The site on this NUDIX hydrolase from Methylococcaceae poses a problem of mixed chemistry. Exposed leucines and a tyrosine lie among serines, arginines and backbone groups, spread over helices, strands and loops. A binder has to cover the greasy parts without leaving polar groups stripped of water and short of a partner.

Target sequence: MKPRPAADAEPRFLLYHLHPLSSRLLFVRHASGSVLTPRPLPFLSGTVEDDGADQKLDPIRQLSLGMQIHAGLGFEPGTLVVEREFLRQAEIPRAVVSIHLARFIALDPPHDEMRAKGGEFRPITELHGGHPVEMAVLRWAYEFLLGG

The starting design is an 80-residue minibinder: MLEILDVDDPEDEKKYAKYWKKVKKIAKKLGVSPAYVNYKLHQANFKYLLKKYPIEEAIEIMEKIEESYYELHKKYLRKQ

Folding the sequences together gives this model.
């Protein structure tokens, strides 16, 4: 039986914490081993290279995505903020999946709460061996945040 | 240009304290937070590294700087 196309095409989120004083940057690796939530990209995924046009989320879509990520992970509302100016895409069989970036706003990363949910905060240099598209997403996010 | 500092070297603790004083001075002059200035200086440093290194190497260097500055900032706060 083919994979569930609707679930495979749902939006994906890369979660990060940027320390507001030191600028230290950490990303979440989830229990699946993937840096993306709610689920990894399908095995047959490819990058979609934009032609350089910047895209933004409208505020209503940003709010909807924010509600989705908080509910999906079980965080209190207001824990995460979805970045309006980061919108990337991956190609999967018969669909394009949007990839979003969300920031934890607390001063320190909520390590204990994330571990209770099966995830861990890691610097990008410790995030190896994943799907090539997910590794590209990490690089895009790093460049967006520090190359900016 | 930011450099990798040694958390356990007293001279690098002094370098970090001087760095942070400069951050605060710039922030006051510009009417913005020290955190904003620090972030912009780190962004500028990464852009500088990208001119010299392939992205994978630039990230490696930048992460060593970030980790050292994070640890030194914690030491700096404990001394306040």
């Amino acid at each position: 039986m083919k994979p569930r196309p609707a679930a495979d095409a749902e939006p994906r989120f890369l979660l990060y914490h940027l320390h507001p004083l030191s600028s230290r940057l950490l990303f979440v690796r989830h229990a699946s081993g993937s840096v993306l939530t709610p689920r990894p990209l399908p095995f047959l995924s490819g990058t979609v290279e934009d032609d350089g046009a910047d895209q933004k989320l409208d505020p209503i879509r940003q709010l909807s995505l924010g509600m989705q990520i908080h509910a999906g992970l079980g965080f209190e509302p207001g824990t995460l903020v979805v970045e309006r100016e980061f919108l990337r895409q991956a190609e999967i069989p018969r669909a394009v999946v949007s990839i979003h970036l969300a920031r934890f706003i607390a001063l320190d990363p909520p390590h204990d709460e994330m571990r209770a949910k099966g995830g861990e905060f890691r610097p990008i240099t410790e995030l190896h061996g994943g799907h090539p598209v997910e590794m590209a997403v990490l690089r895009w996010a790093y460049e967006f945040l520090l190359g900016g | 240009m930011l450099e990798i500092l040694d958390v356990d070297d007293p001279e690098d603790e002094k370098k970090y304290a001087k760095y942070w004083k400069k951050v605060k001075k710039i922030a006051k002059k510009l009417g913005v937070s020290p955190a904003y200035v620090n972030y912009k200086l780190h962004q500028a440093n990464f852009k500088y590294l990208l001119k010299k290194y392939p992205i994978e190497e630039a990230i490696e260097i930048m992460e060593k700087i970030e980790e050292s500055y994070y640890e030194l900032h914690k030491k700096y706060l404990r001394k306040q």

Every structure here is a prediction, and each statement about binding comes from assessing those modelled interfaces, with nothing measured. Each step makes one or more replacements in the current lead, meaning the best design so far, and is judged against it.

## Step 1: position 47

Changing K to I at position 47 is expected to give a much weaker binder. In the current lead, binder K47 sits in helix 2 and rests against target G147, near the end of the target chain. With isoleucine, the prediction finds no reliable placement for the binder. A glycine offers mostly backbone, which may suit a long, flexible, charged side chain better than a branched hydrocarbon.

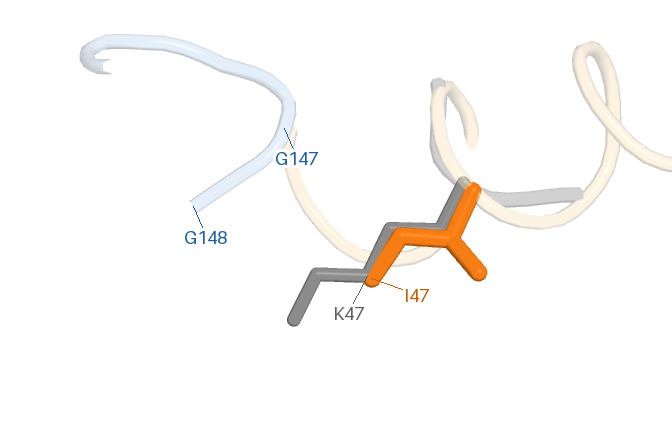
K to I at position 47 near target G147 and G148, with the variant laid onto the earlier design's pose, the old side chain gray, the new one orange and target residues blue. Only one of the repeated predictions is pictured each time, with dashes for its possible hydrogen bonds; some don't hold up in repeat predictions, and the text doesn't count them.

## Step 2: position 43

Q to E at position 43 is predicted to weaken binding greatly. Binder Q43, in helix 2, hydrogen bonds to the backbone of target L145 and lies against L146. The variant's docking is too uncertain to read. Glutamate has nearly the same shape as glutamine but cannot ordinarily donate a hydrogen bond, so it probably puts a negative charge where a backbone carbonyl needs a donor.

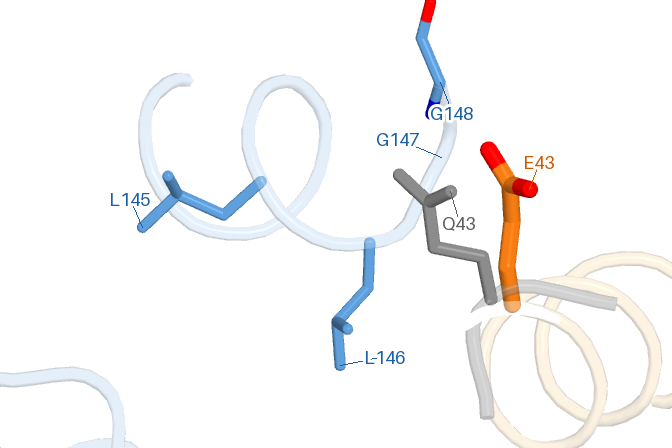
Q to E at position 43, shown with target L145, L146, G147 and G148.

## Step 3: position 59

Replacing I with F at position 59 is expected to hurt. Binder I59, in helix 3, touches target I124 and Y142; phenylalanine keeps both and also reaches R139. The cost seems to fall on binder E63, one turn along. It loses contact with target I124 and Y142, including its hydrogen bond to the tyrosine, and instead meets P123, hydrogen bonds to T125 and comes close to the like charge of E126. The larger ring appears to push its neighbour into a poorer setting.

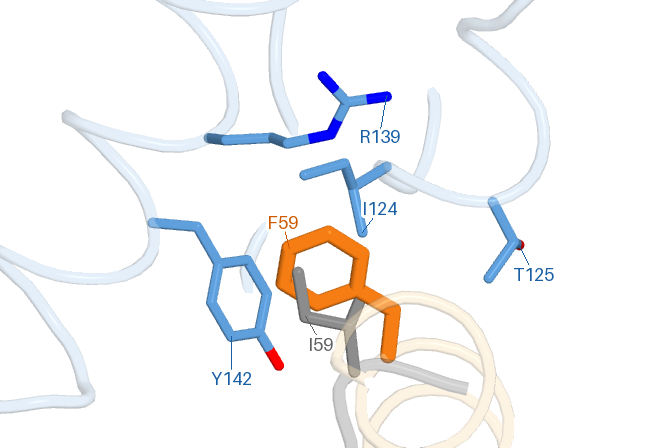
I to F at position 59, shown with target I124, T125, R139 and Y142.

## Step 4: position 20

With W changed to F at position 20, the design is expected to be a weaker binder. This helix 1 residue only grazes target L21, before and after, so the contacts do not explain the loss. The larger tryptophan may help support the binder's own fold.

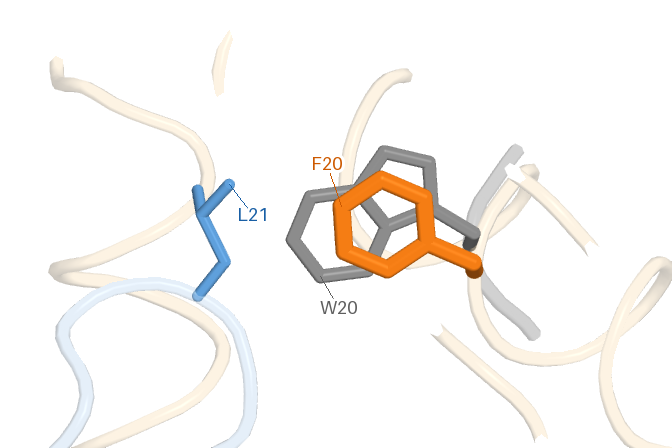
W to F at position 20, shown with target L21.

## Step 5: position 63

E to M at position 63 is predicted to weaken binding sharply. Binder E63, in helix 3, lies against target I124, T125 and Y142 and hydrogen bonds to Y142. With methionine, no dependable complex emerges. Methionine has the reach to cover similar surface, but it is a poor partner for a tyrosine hydroxyl, which suggests that the polar tip matters here.

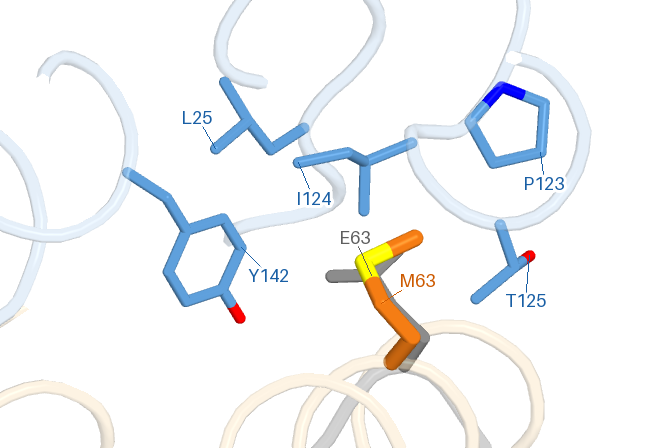
E to M at position 63, shown with target L25, P123, I124, T125 and Y142.

## Step 6: positions 46 and 70

F to M at position 46, together with Y to F at position 70, is expected to hurt. In helix 2, binder M46 touches target Y142, L146 and G147, just as the phenylalanine does. In helix 3, binder F70 keeps the tyrosine's contacts with target S22 and R24 and adds H19. The contacts alone give no reason for the decline. Losing a flat ring at 46 or a hydroxyl at 70 could be responsible, and this step cannot separate them.

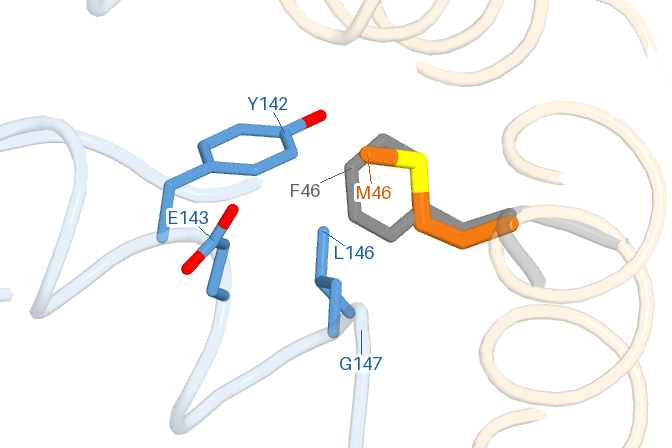
F to M at position 46, shown with target Y142, E143, L146 and G147.

## Step 7: positions 55 and 59

The pair I to L at position 55 and I to V at position 59 is expected to make a far weaker binder. In the current lead these helix 3 isoleucines cover adjoining patches, with binder I55 on target R139 and E143, and binder I59 on target I124 and Y142. The variant cannot be positioned with confidence. Leucine moves a branch and valine removes a carbon, so the fit may depend on exact shape, though either replacement could be the cause.

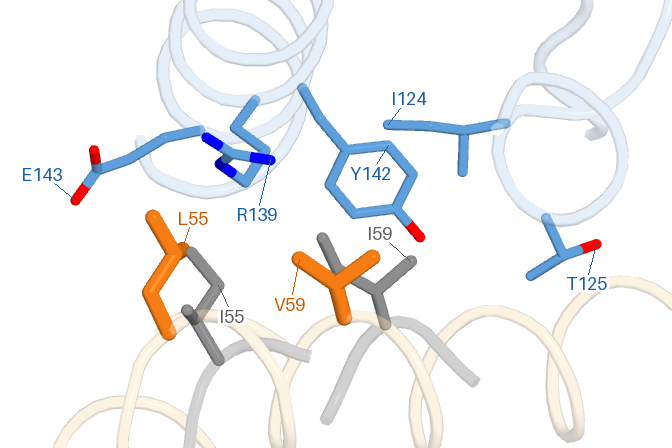
I to V at position 59 and I to L at position 55, shown with target I124, T125, R139, Y142 and E143.

## Step 8: positions 35 and 46

Combining A to V at position 35 with F to N at position 46 is predicted to hurt badly. Both lie in helix 2, where binder A35 meets target L21 and binder F46 covers target Y142, L146 and G147. The model leaves the variant's binding mode unresolved. A small, polar asparagine would cover that largely nonpolar patch poorly, while valine could crowd the leucine and is less comfortable in a helix than alanine. Their separate effects are unknown.

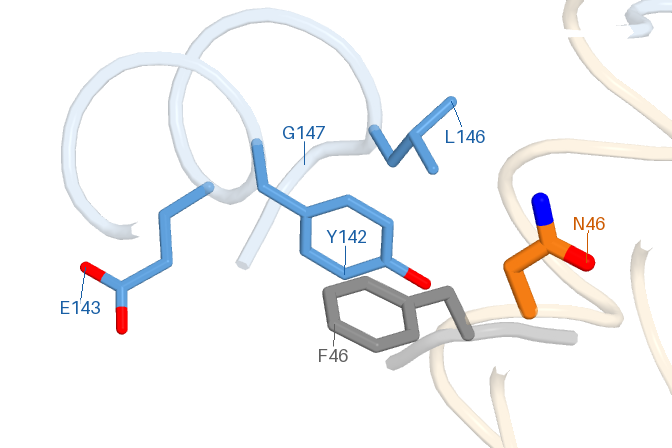
F to N at position 46, shown with target Y142, E143, L146 and G147.

## Step 9: position 70

Y to H at position 70 is predicted to strengthen binding. Binder H70 retains the tyrosine's contacts with target S22 and R24, adds H19 and forms a hydrogen bond to S22. Binder N38 also gains a hydrogen bond to the backbone of target S22. Phenylalanine reaches target H19 too in step 6, so the distinctive feature of histidine is probably a compact ring with nitrogens able to pair with this polar stretch. H70 is carried forward in the current lead.

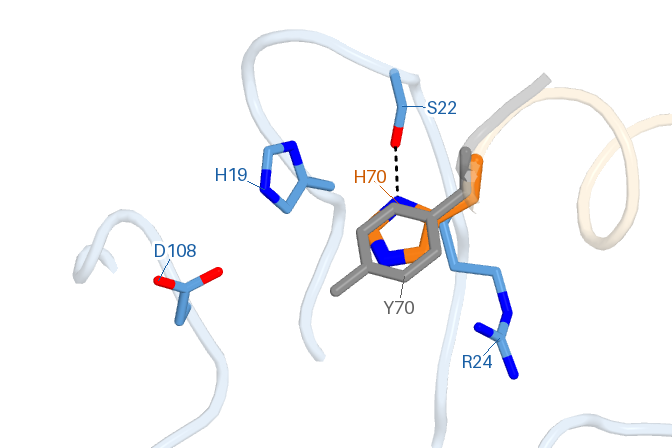
Y to H at position 70, shown with target H19, S22, R24 and D108.

## Step 10: position 63

A much weaker binder is expected from E to L at position 63. Binder L63 touches target P123 and T125 but gives up I124 and Y142, along with the hydrogen bond to the tyrosine. Binder E66 picks up a hydrogen bond to target Y142, while binder N38 loses its bond to the backbone of target S22. As with methionine, a nonpolar side chain seems unable to do the glutamate's job, and a substitute bond from elsewhere does not make up for it.

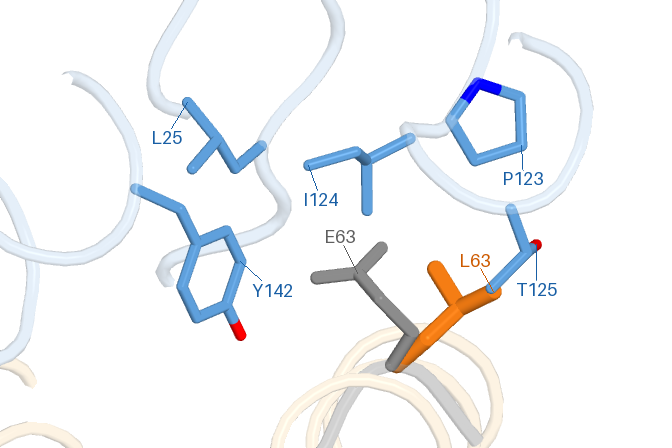
E to L at position 63, shown with target L25, P123, I124, T125 and Y142.

## Step 11: position 38

Changing N to R at position 38 is predicted to weaken binding severely. From helix 2, binder N38 hydrogen bonds to the backbone of target L21 and S22. The arginine variant has no trustworthy bound arrangement. Arginine can donate hydrogen bonds, but it is much longer and is charged, so it probably cannot fit where the short amide meets the loop.

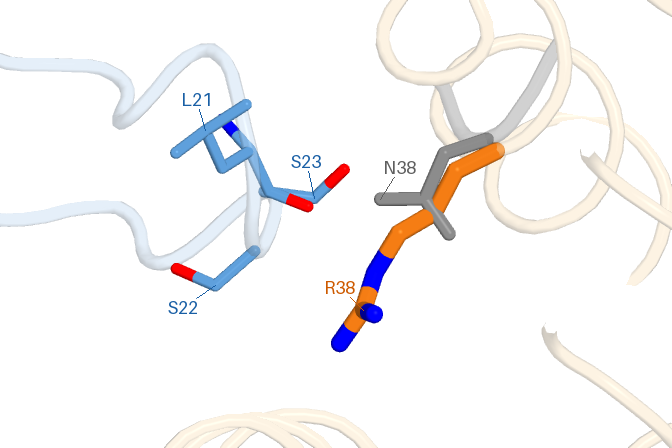
N to R at position 38, shown with target L21, S22 and S23.

## Step 12: position 73

H to F at position 73 is expected to give a stronger binder. In the current lead, binder H73 in helix 3 makes only a glancing contact with target L21, whereas phenylalanine settles against H19, L21 and S22. Nearby, binder A35 loses touch with target L21, and binder N38 trades its bond to the backbone of target S22 for one to S23. A nonpolar ring plausibly covers the exposed leucine better than histidine does. F73 joins H70 in the current lead.

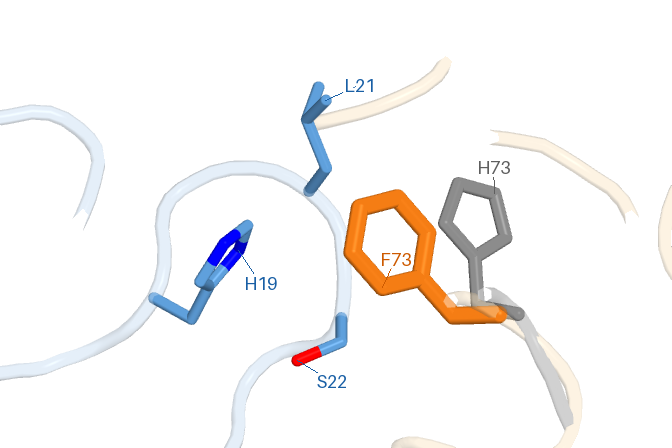
H to F at position 73, shown with target H19, L21 and S22.

## Step 13: position 47

K to L at position 47 is expected to hurt greatly. Where the binder's lysine touches only target G147, leucine meets Y142, E143, L146 and G147, but the whole binder now docks differently. These contacts therefore belong to another, less favorable arrangement. Taken with isoleucine in step 1, this suggests that a branched nonpolar residue here unsettles the original binding mode.

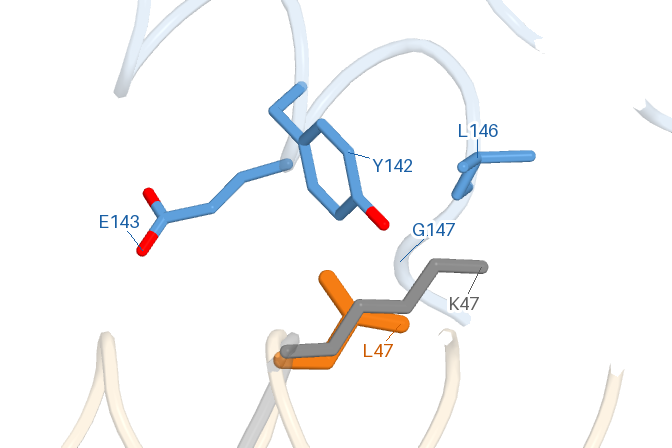
K to L at position 47 near target Y142, E143, L146 and G147, with the old binder laid onto the new pose.

## Step 14: position 7

V to P at position 7 leaves predicted binding about the same. The position is in a binder loop, and neither residue makes lasting contact with the target. Binder A35 regains its contact with target L21 without apparent benefit. The loop seems to tolerate proline, but the current lead keeps its valine.

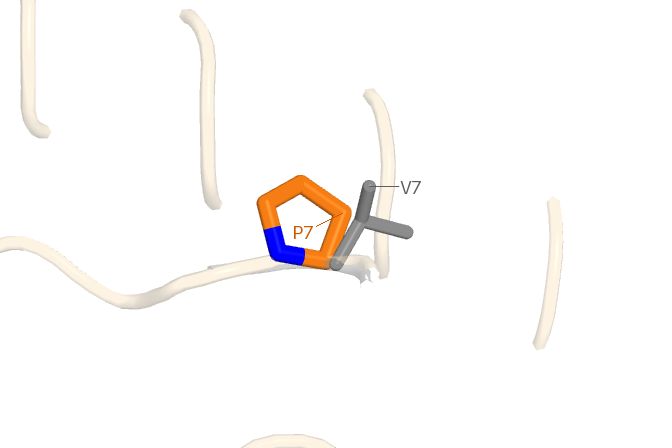
V to P at position 7, with no target residue close enough to draw.

## Step 15: position 57

Replacing E with K at position 57 is expected to neither help nor hurt. Although it lies in helix 3, this binder position has no persistent target contact with either charge, which probably explains the indifference. Binder A35 again touches target L21. The replacement is not kept.

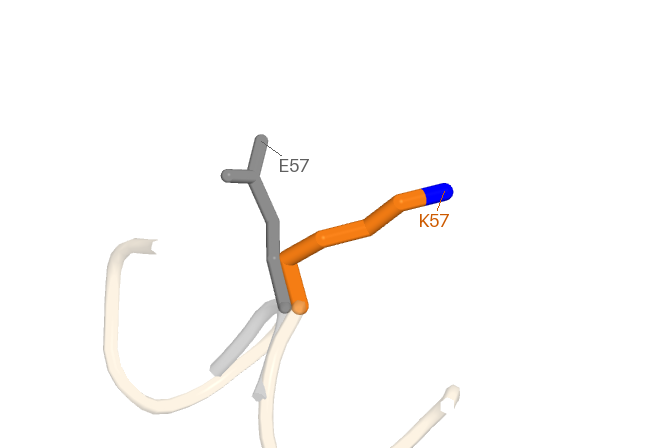
E to K at position 57, with no target residue close enough to draw.

## Step 16: position 47

With K changed to R at position 47, binding is predicted to hold steady. Binder R47 rests on target G147 just as lysine does. Unlike isoleucine and leucine, it preserves a long, flexible chain with a positive tip, so the position seems to need that general character, although no salt bridge is seen. The current lead retains lysine.

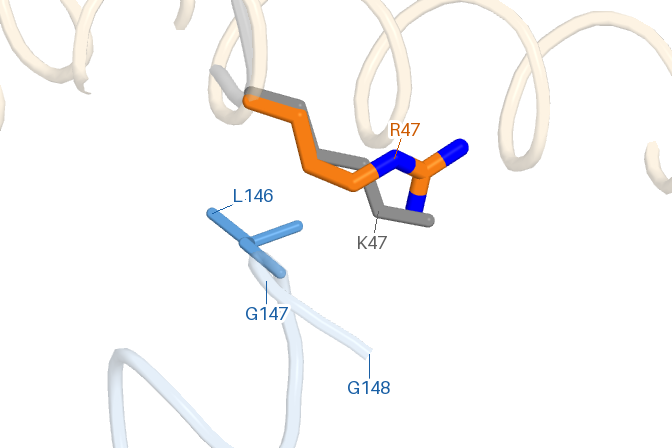
K to R at position 47, shown with target L146, G147 and G148.

## Step 17: position 8

D to N at position 8 makes no appreciable difference to predicted binding. Neither side chain engages the target consistently from this binder loop, so removing the charge has little to act on. The current lead is unchanged.

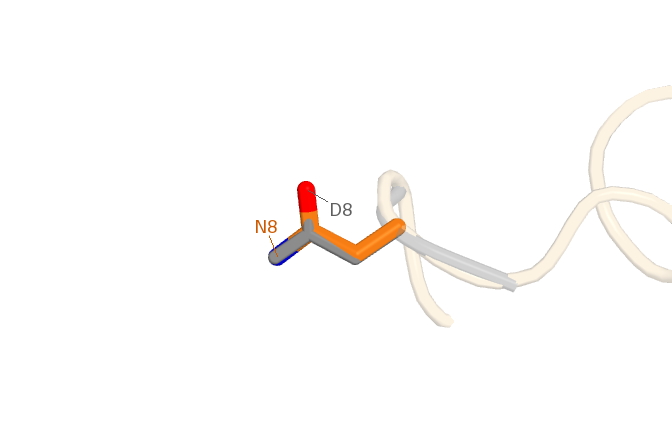
D to N at position 8, with no target residue close enough to draw.

## Step 18: positions 7 and 66

V to P at position 7, paired with E to S at position 66, is expected to help. Binder P7 stays clear of the target, as the valine does. In helix 3, binder E66 lies against target S23, and the shorter serine gives up that contact. Binder N38 switches from target S23 back to the backbone of S22, and binder A35 touches target L21 again.

Proline alone is neutral in step 14, where the A35 contact also returns, so the gain most likely comes from serine, though it is not tried without proline. Removing a bulky, charged side chain may let the target loop sit more comfortably. Both replacements are kept.

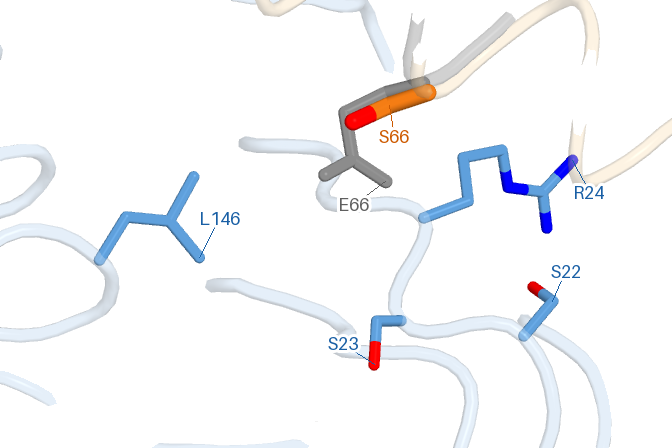
E to S at position 66, shown with target S22, S23, R24 and L146.

## The resulting design

The best design overall carries P7, S66, H70 and F73. It is expected to be a much stronger binder than the starting design, and its interface is modelled with confidence.

Final sequence: MLEILDPDDPEDEKKYAKYWKKVKKIAKKLGVSPAYVNYKLHQANFKYLLKKYPIEEAIEIMEKISESYHELFKKYLRKQ

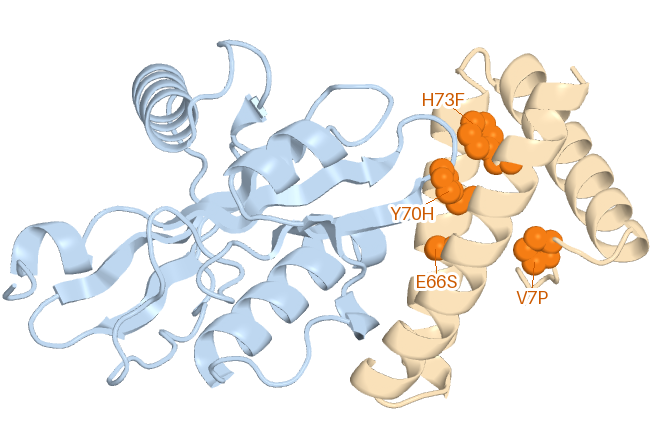
The whole final complex, with the target pale blue, the binder pale orange and side chains that differ from the start as orange spheres.

## What this target wants from a binder

Along the target stretch from H19 to R24, the predictions favor a short amide at binder position 38 for the loop backbone, histidine at 70 to hydrogen bond with target S22 and R24, and phenylalanine at 73 to cover target L21. A small residue at 66 appears preferable to glutamate. Binder A35 and H42 complete this side, against target L21 and S23 respectively.

Around the target's last helix, they favor glutamine at binder position 43 for the backbone of target L145, glutamate at 63 for target Y142, and lysine or arginine at 47 beside target G147. Binder F46, I55 and I59 supply nonpolar packing and are best retained, although the evidence for 46 and 55 comes only from paired replacements. Binder Y39 also bonds to the backbone of target L145, and binder E56 forms a salt bridge with target R139, but neither is varied.

The predictions argue against nonpolar residues at binder positions 47 and 63, an acid at 43, arginine at 38, a bulky ring at 59 and shrinking W20 to phenylalanine. The replacements tried at binder positions 7, 8 and 57, which make no lasting target contact, matter little on their own.